# Mutations in a minibinder against ribosomal protein uL23m

The target is large ribosomal subunit protein uL23m from Planctomycetota.

Target sequence: MHLANTRNAYSFEVHPKSNKIQIRSAVEQLYNVKVLEVRTANIKGKPRRRGRFIGLTRHWKKAVVVLHKDNRIDLF

Starting binder sequence: SEEELREIMFDIRDIIALRVKKEIEKRGSLSIEEFKDLVFEGLDELIEEIEDELTEDQYDYLKGAGRINMIVSVRLILKPKYGIFNQ

Modelled complex:
């Protein structure tokens, strides 16, 4: 069976004004890891209904951060 | 749902960010470890306040991977001029 290396990637939900440079710097500084790639996508607010109230979920940015294979962010 | 969890995360982020901002104003700066401690403490406290409104999956996420996400999310919403990691 031929398996590609599992991507060492982490997903973050960040403020829409964040850019890739800021995201890379924050992750590297906070977790002391080497970031190989940052990919981002802006996610628009969606309509939602709660009883008779109608509103939008917040606009946000999804960031996928790929780390060097020798680095990881431990949960505990 | 994922969208509900994200809105909860954003509410928590905003509260924690304000608390961290006030601590930076009080202390002048924070070390990375002090920053993480404040975020984790705030996250644990706020989760306890809403625990009965969370599904088991939402609770598990907030106590696990949500911690990693929260640290980065709070850091990025704080403006760069708050030199929280200056020595």
């Amino acid at each position: 069976m031929h398996l590609a290396n599992t991507r060492n990637a982490y997903s973050f939900e960040v403020h829409p004004k964040s850019n890739k440079i800021q995201i890379r710097s924050a992750v590297e500084q906070l977790y002391n890891v080497k970031v190989l790639e940052v990919r981002t996508a802006n996610i628009k607010g969606k309509p939602r209904r709660r009883g008779r109230f109608i509103g939008l979920t917040r606009h946000w940015k999804k960031a996928v951060v790929v780390l060097h294979k020798d680095n990881r962010i431990d949960l505990f | 749902s994922e969208e509900e969890l994200r809105e909860i995360m954003f509410d928590i982020r905003d509260i924690i960010a304000l608390r961290v901002k006030k601590e930076i104003e009080k202390r002048g700066s924070l070390s990375i470890e002090e920053f993480k401690d404040l975020v984790f403490e705030g996250l644990d406290e706020l989760i306890e306040e809403i625990e009965d409104e969370l599904t088991e999956d939402q609770y598990d996420y907030l106590k696990g991977a949500g911690r990693i996400n929260m640290i980065v999310s709070v850091r990025l919403i704080l403006k760069p001029k708050y030199g929280i990691f200056n020595q």

All structures and mutation outcomes here are computational predictions, not measurements.

## Glu3Tyr and Asp11Tyr

What happens when Glu3 and Asp11, in helix 1 of the starting binder, both become tyrosine?

Prediction: The modelled interface deteriorates sharply, and the starting design remains the current lead. Glu3 and Asp11 give up salt bridges to target Lys46 and Arg58, respectively. Both tyrosines lie against target Phe53, with Tyr11 also reaching target Arg52 and Leu56, while binder Glu7 loses its bonds to Arg58. This basic region probably suits acids better than aromatic rings, though the two mutations cannot be judged separately.

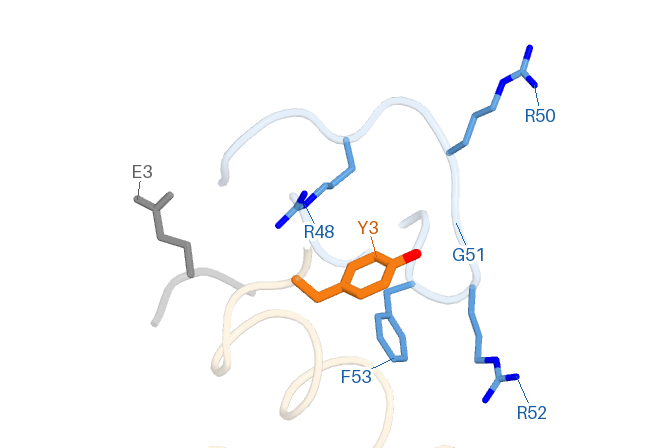
Glu3Tyr, with the old binder laid onto the new pose, the old side chain gray, the new one orange, and target residues including Arg52 and Phe53 blue. Each close-up shows one of several predicted models, with close polar atoms joined by dashes; a bond that most other predictions lack is treated as absent in the text.

## Arg6Glu and Phe85Ile

How does the binder fare with Arg6Glu in helix 1 and Phe85Ile in a loop?

Prediction: This variant causes a large deterioration in the modelled interface and is dropped. Binder Arg6 rests against target Trp60 and Glu13, forming a salt bridge with the latter. Glu6 keeps those neighbours but places acid beside acid. Binder Phe85 only grazes target Gln29, and Ile85 makes no consistent contact. Charge repulsion is the likelier cause, although the pairing leaves that unproven.

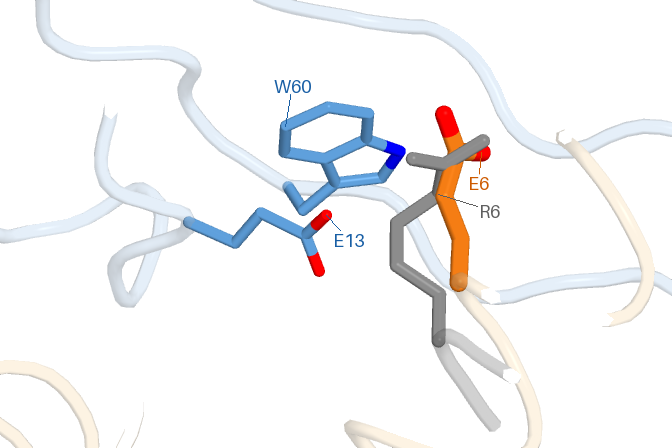
Arg6Glu beside target Glu13 and Trp60.

## Asp11Glu and Leu76Pro

What follows from combining Asp11Glu in binder helix 1 with Leu76Pro in helix 3?

Prediction: The modelled interface deteriorates severely, so neither mutation is kept. In the current lead, Asp11 pairs with target Arg58, and Leu76 nestles among target Val14, Gln22, Ile23 and Ala26. The variant cannot be placed reliably on the target. Glutamate preserves the charge, whereas proline removes a branched hydrophobic side chain and tends to break helices, making it the stronger suspect.

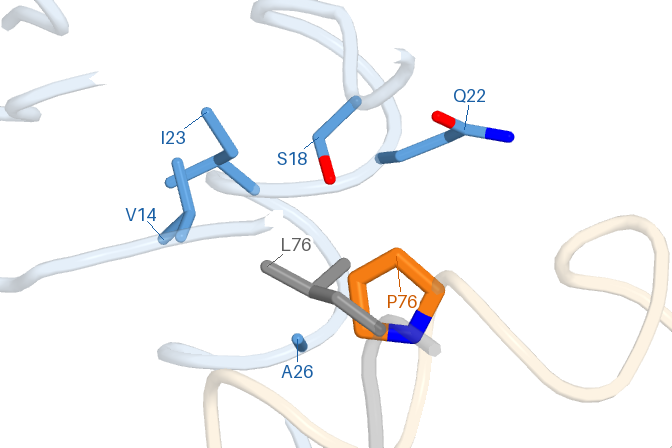
Leu76Pro among target Val14, Gln22, Ile23 and Ala26.

## Arg6Lys and Phe35Lys

Suppose lysine replaces both Arg6 in binder helix 1 and Phe35 in helix 2. What is the result?

Prediction: A steep deterioration of the modelled interface leaves the current lead in place. No trustworthy bound arrangement emerges, so only the old contacts offer clues. Lys6 could in principle preserve the salt bridge to target Glu13, but lacks arginine's flat end for lying against target Trp60. Lys35 puts a charge where phenylalanine covers target Leu30. Either mutation, or both, could be responsible.

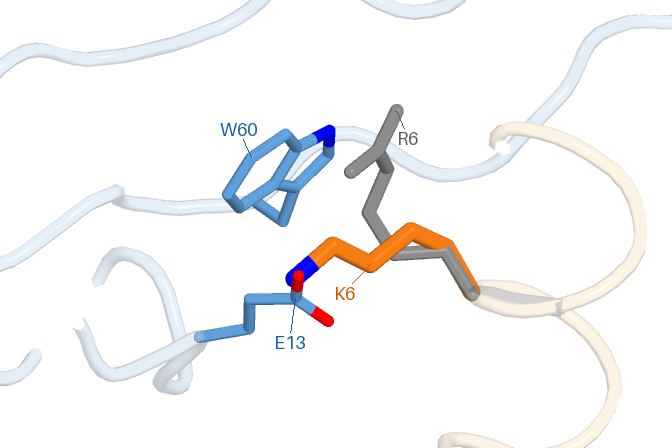
Arg6Lys near target Glu13 and Trp60, with the variant laid onto the earlier design's pose.

## Arg13Tyr

What does tyrosine do in place of Arg13 in binder helix 1?

Prediction: The modelled interface deteriorates, and arginine stays. Binder Arg13 sits near the similarly charged target Arg58, while Tyr13 merely brushes target Glu13 and His15. Binder Phe10 gains contact with target Val14 and His15, but binder Glu7 loses the hydrogen bond from its backbone to Arg58. Any relief of repulsion may be outweighed by this rearrangement.

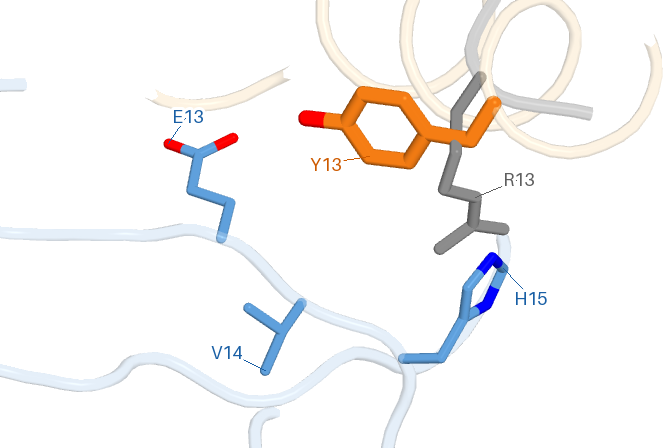
Arg13Tyr with target Glu13, Val14 and His15.

## Ile71Trp

How does the interface respond to tryptophan at position 71 of binder helix 3?

Prediction: The modelled interface deteriorates greatly, and the mutation is discarded. Binder Ile71 fits against Leu30 and Tyr31 on a target helix, whereas the variant has no dependable placement. Tryptophan is also hydrophobic, but its rigid double ring is plausibly too bulky for the space between the helices.

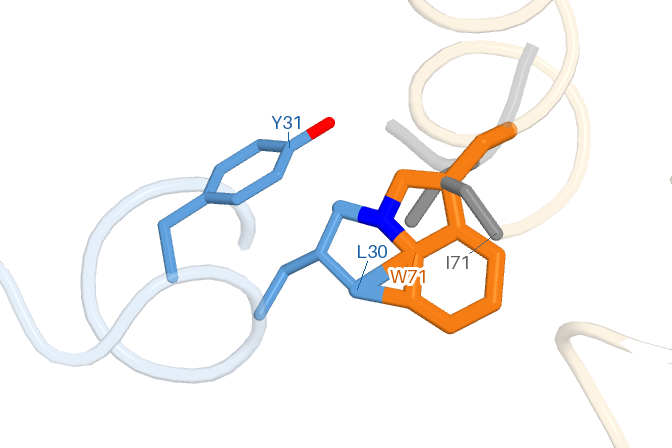
Ile71Trp next to target Leu30 and Tyr31.

## Arg67Trp

What if tryptophan instead replaces Arg67, a turn earlier in the same binder helix?

Prediction: The modelled interface is essentially unchanged, so the current lead stands. Binder Arg67 hardly reaches target Tyr31, while Trp67 settles against Leu75 and Phe76 at the end of the target chain. The contacts do not explain why this added hydrophobic packing brings no gain.

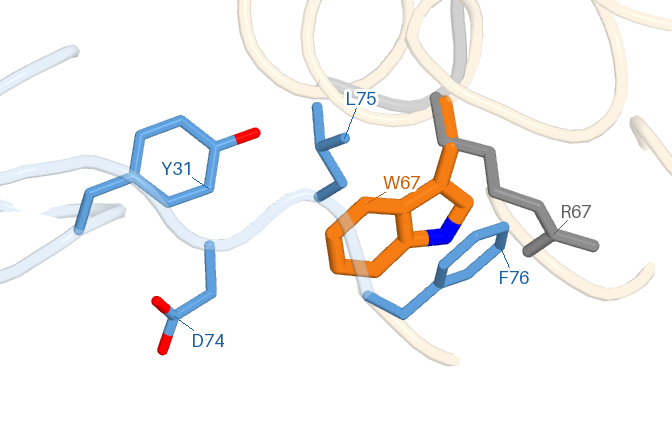
Arg67Trp with target Tyr31, Leu75 and Phe76.

## Ile77His

What is the effect of exchanging Ile77 in binder helix 3 for histidine?

Prediction: The modelled interface improves, and this variant becomes the current lead. Both side chains lie against target His15, and elsewhere binder Glu3 stops packing against target Lys46. These contacts do not account for the gain, though a polar ring may suit the target histidine better than a purely hydrocarbon side chain.

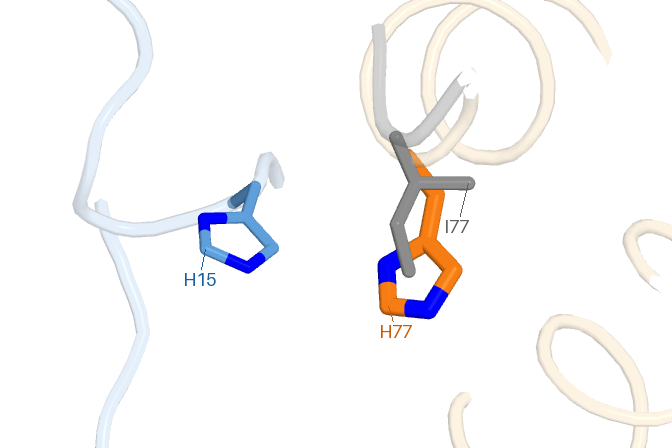
Ile77His beside target His15.

## Glu7Arg

With His77 in place, what comes of reversing the charge of Glu7 in binder helix 1?

Prediction: The reversal makes the modelled interface deteriorate and is not adopted. Binder Glu7 rests on target Thr57 and holds target Arg58 through a salt bridge and hydrogen bonds involving each residue's backbone. Arg7 forfeits these and lies close to the positive target Arg48. An acid appears better matched to this basic loop.

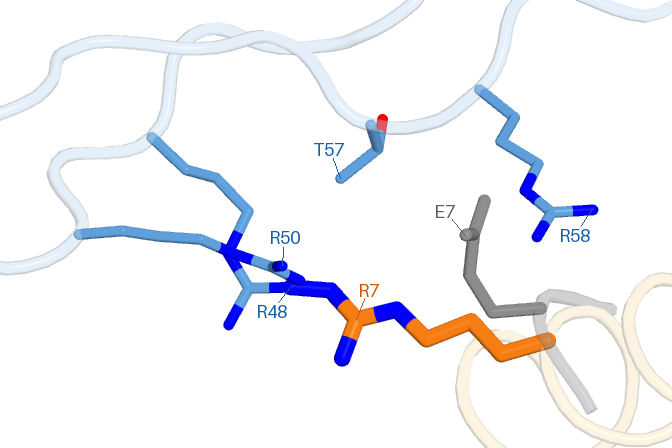
Glu7Arg among target Arg48, Arg50, Thr57 and Arg58.

## Val72Ala

How does shortening Val72 to alanine in binder helix 3 play out?

Prediction: The modelled interface deteriorates markedly, so valine is retained. Binder Val72 fits among target Phe12, Val27 and Tyr31. Ala72 gains a backbone hydrogen bond to Tyr31 but no longer reaches Val27. Binder Ile68 and Asn69 also lose contact with Phe12, and Asn69 loses its hydrogen bond to the backbone of target Glu13. Underfilling this hydrophobic patch seems to unsettle the neighbouring helical turn.

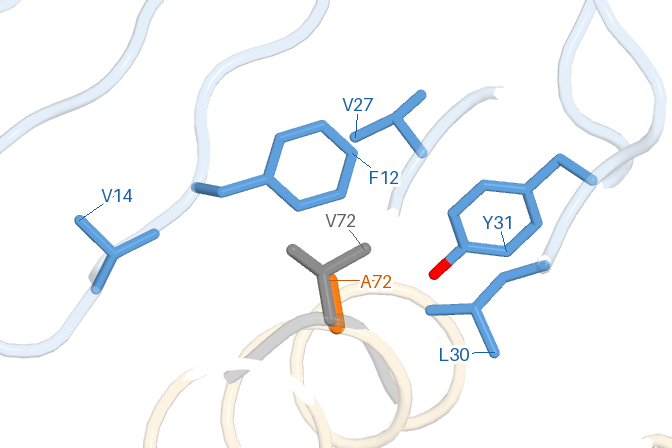
Val72Ala facing target Phe12, Val27 and Tyr31.

## Glu7Leu

What happens when binder Glu7 becomes an uncharged leucine?

Prediction: The modelled interface deteriorates, and the current lead keeps glutamate. Leu7 only skims target Arg48 and Thr57, and the bonds to target Arg58 vanish. New contact between binder Phe85 and target Leu30 does not compensate. Since both leucine and arginine fall short here, losing glutamate's interactions is a better explanation than repulsion alone.

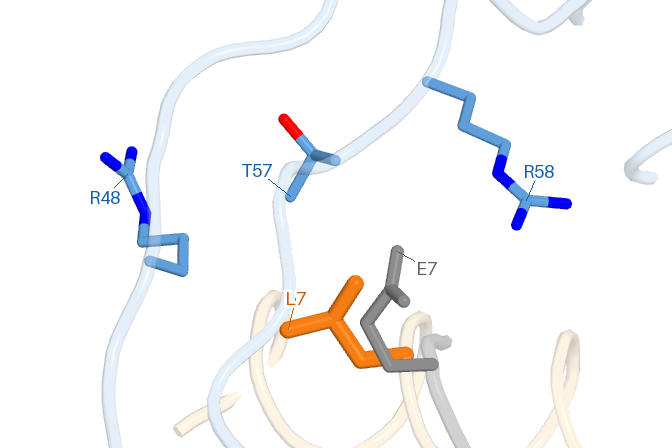
Glu7Leu near target Arg48, Thr57 and Arg58.

## Met9Phe and Arg67Val

What results from pairing Met9Phe in binder helix 1 with Arg67Val in helix 3?

Prediction: Together they improve the modelled interface, and both join His77 in the current lead. Met9 has no lasting target contact, while Phe9 lightly touches target Glu13. Arg67, which in the Ile77His design lies against target Leu75, gives way to a valine that grazes target Tyr31. Binder Phe85 also gains contact with target Leu30. These modest shifts offer no clear explanation, and neither mutation can be credited alone.

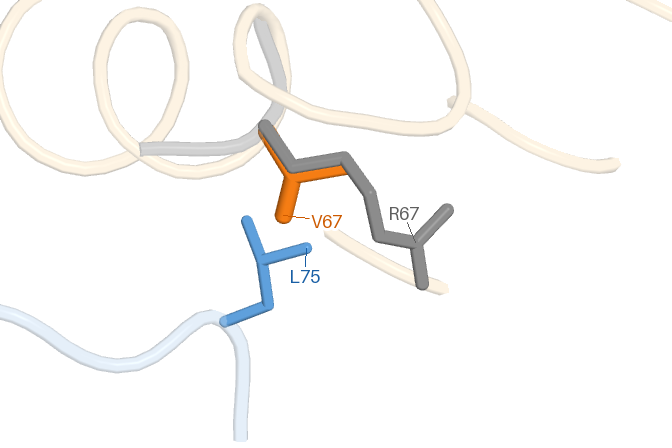
Arg67Val beside target Leu75.

## Ser73Asp

How does aspartate compare with Ser73 in binder helix 3?

Prediction: With aspartate the modelled interface deteriorates sharply, and serine stays. Binder Ser73 hydrogen-bonds to the backbone of Glu13 in a target strand. Asp73 instead lies against target Val14 and bonds to the backbone of target His15. The site may poorly accommodate a larger, charged group so close to the target's main chain.

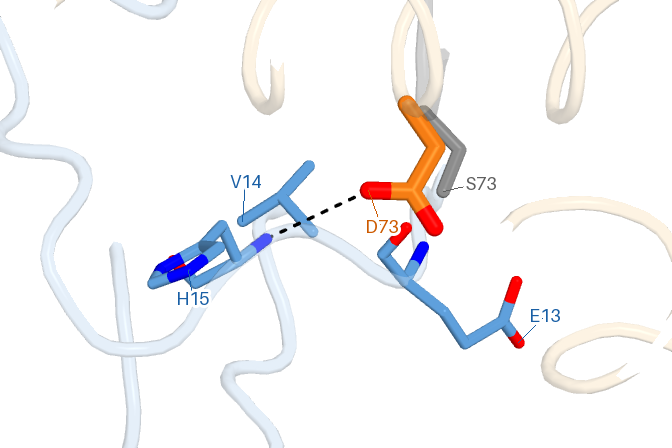
Ser73Asp alongside target Glu13, Val14 and His15.

## Ser73Arg

And how does arginine behave at the same binder position?

Prediction: The modelled interface again deteriorates heavily, leaving the current lead as it is. Arg73 keeps a hydrogen bond to the backbone of target Glu13 and adds packing and a salt bridge with that residue. However, binder Phe10 and Asn69 lose their own contacts with Glu13. With both charges disfavored, serine's small size and neutral hydroxyl are probably what suit the site.

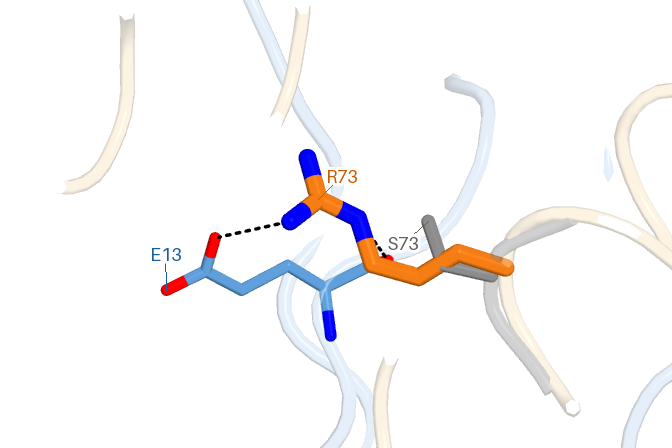
Ser73Arg next to target Glu13.

## Pro80His

What does replacing Pro80 with histidine do in binder helix 3?

Prediction: It improves the modelled interface and is carried into the current lead. Pro80 makes no persistent target contact, whereas His80 lies against target His15, Lys17 and Ser18 and hydrogen-bonds to target Gln22. Binder Lys79 now reaches Gln22 too. In exchange, binder Ile32, Lys36 and His77 lose packing against target Gln29, Leu30 and His15, respectively. Engaging this polar loop apparently outweighs those losses, and removing proline may also relax the helix.

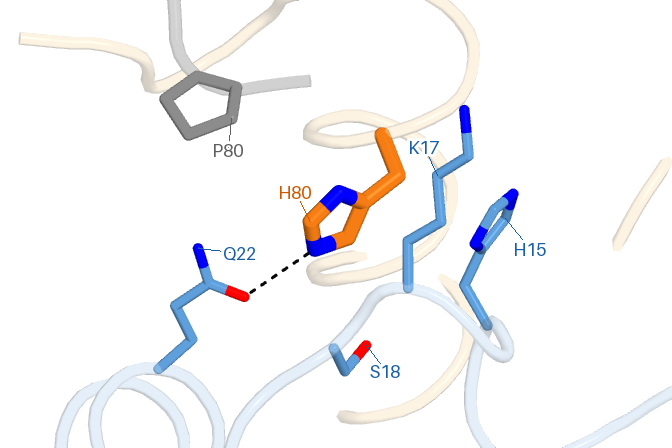
Pro80His with target His15, Lys17, Ser18 and Gln22, the old binder laid onto the new pose.

## Phe10Tyr

What changes when Phe10 in binder helix 1 gains a hydroxyl to become tyrosine?

Prediction: The modelled interface deteriorates, so phenylalanine remains. Binder Phe10 sits against target Glu13, Arg58 and Trp60. Tyr10 adds a hydrogen bond to Glu13 but loses contact with Arg58. Binder Phe9 and Asn69 gain packing against Glu13, as does binder Ile32 against target Gln29. The hydroxyl may draw the ring out of a more favorable position.

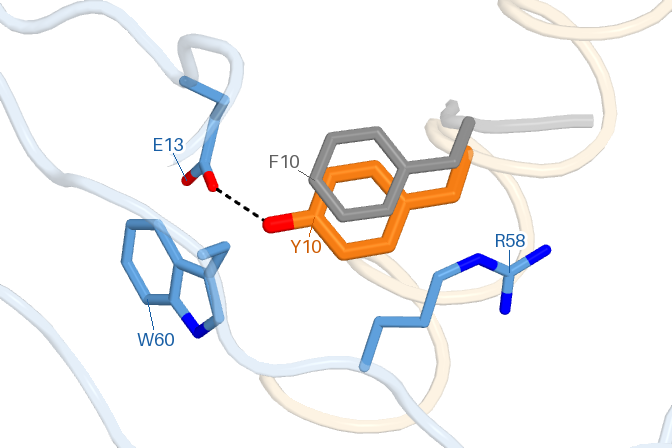
Phe10Tyr among target Glu13, Arg58 and Trp60.

## Lys79Met

How does the design respond to methionine in place of Lys79 in binder helix 3?

Prediction: The modelled interface holds about steady, and the current lead keeps lysine. Either side chain leans on target Gln22, and binder Ile32 regains contact with target Gln29. The positive charge seems to matter little here.

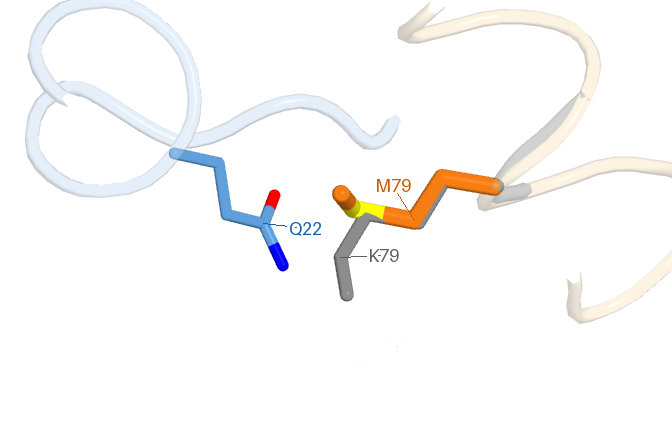
Lys79Met beside target Gln22.

## Ile71Met

What is the outcome when methionine replaces Ile71 in binder helix 3?

Prediction: There is little change in the modelled interface, and the mutation is not kept. Met71 contacts target Tyr31 but lets go of target Leu30. Binder Lys36 and Val72 pick up packing against Leu30, with Val72 leaving Tyr31. A flexible chain apparently permits a redistribution that bulky tryptophan does not.

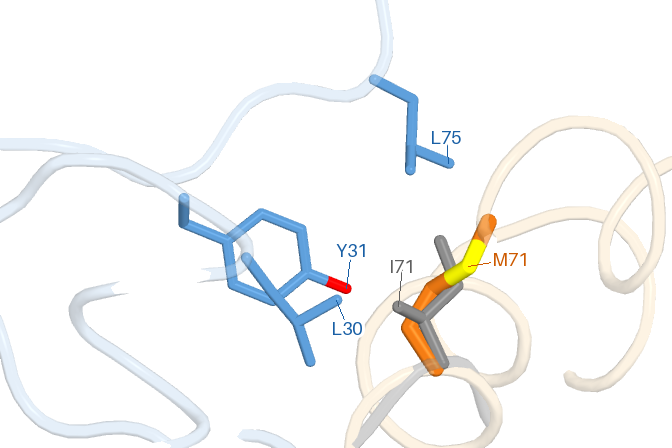
Ile71Met with target Leu30, Tyr31 and Leu75.

## Met9Phe, Arg67Val, Ile77His and Pro80His together

The best design overall carries these four mutations. Its modelled interface is greatly improved over the start and is predicted with confidence.

Final binder sequence: SEEELREIFFDIRDIIALRVKKEIEKRGSLSIEEFKDLVFEGLDELIEEIEDELTEDQYDYLKGAGVINMIVSVRLHLKHKYGIFNQ

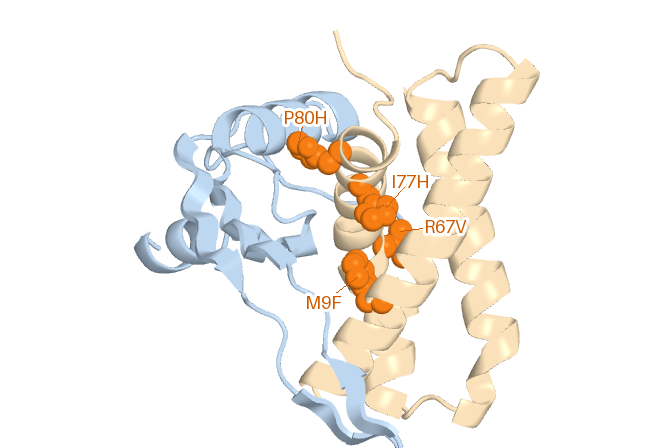
The final complex, with the target pale blue, the binder pale orange and the side chains that differ from the start as orange spheres.

On binder helix 1, the predictions favor complementary charges: Glu3 for target Lys46, then Glu7, Asp11 and Asp14 around target Arg58, and Arg6 for target Glu13. Of these, only Glu7 is tested in isolation. Binder position 10 prefers phenylalanine to tyrosine against target Arg58 and Trp60.

On helix 3, they favor medium-sized hydrophobic side chains. Binder Ile68, Ile71, Val72 and Leu76 cover a surface including target Phe12, Val14, Val27, Leu30 and Tyr31, supported by Phe35 from helix 2. Methionine is tolerated at binder positions 71 and 79. The polar contacts call for a small serine at binder position 73 against the target strand, and histidines at 77 and 80 toward the target's His15 loop. Binder Phe9 and Val67 are supported only as a pair.

The predictions argue against removing the binder's acid at position 7, placing tyrosine at 13 or tryptophan at 71, shrinking Val72, putting a larger charged residue at 73 and, probably, introducing proline at 76. They also caution that a new hydrogen bond or salt bridge can accompany a poorer modelled interface when existing contacts are displaced.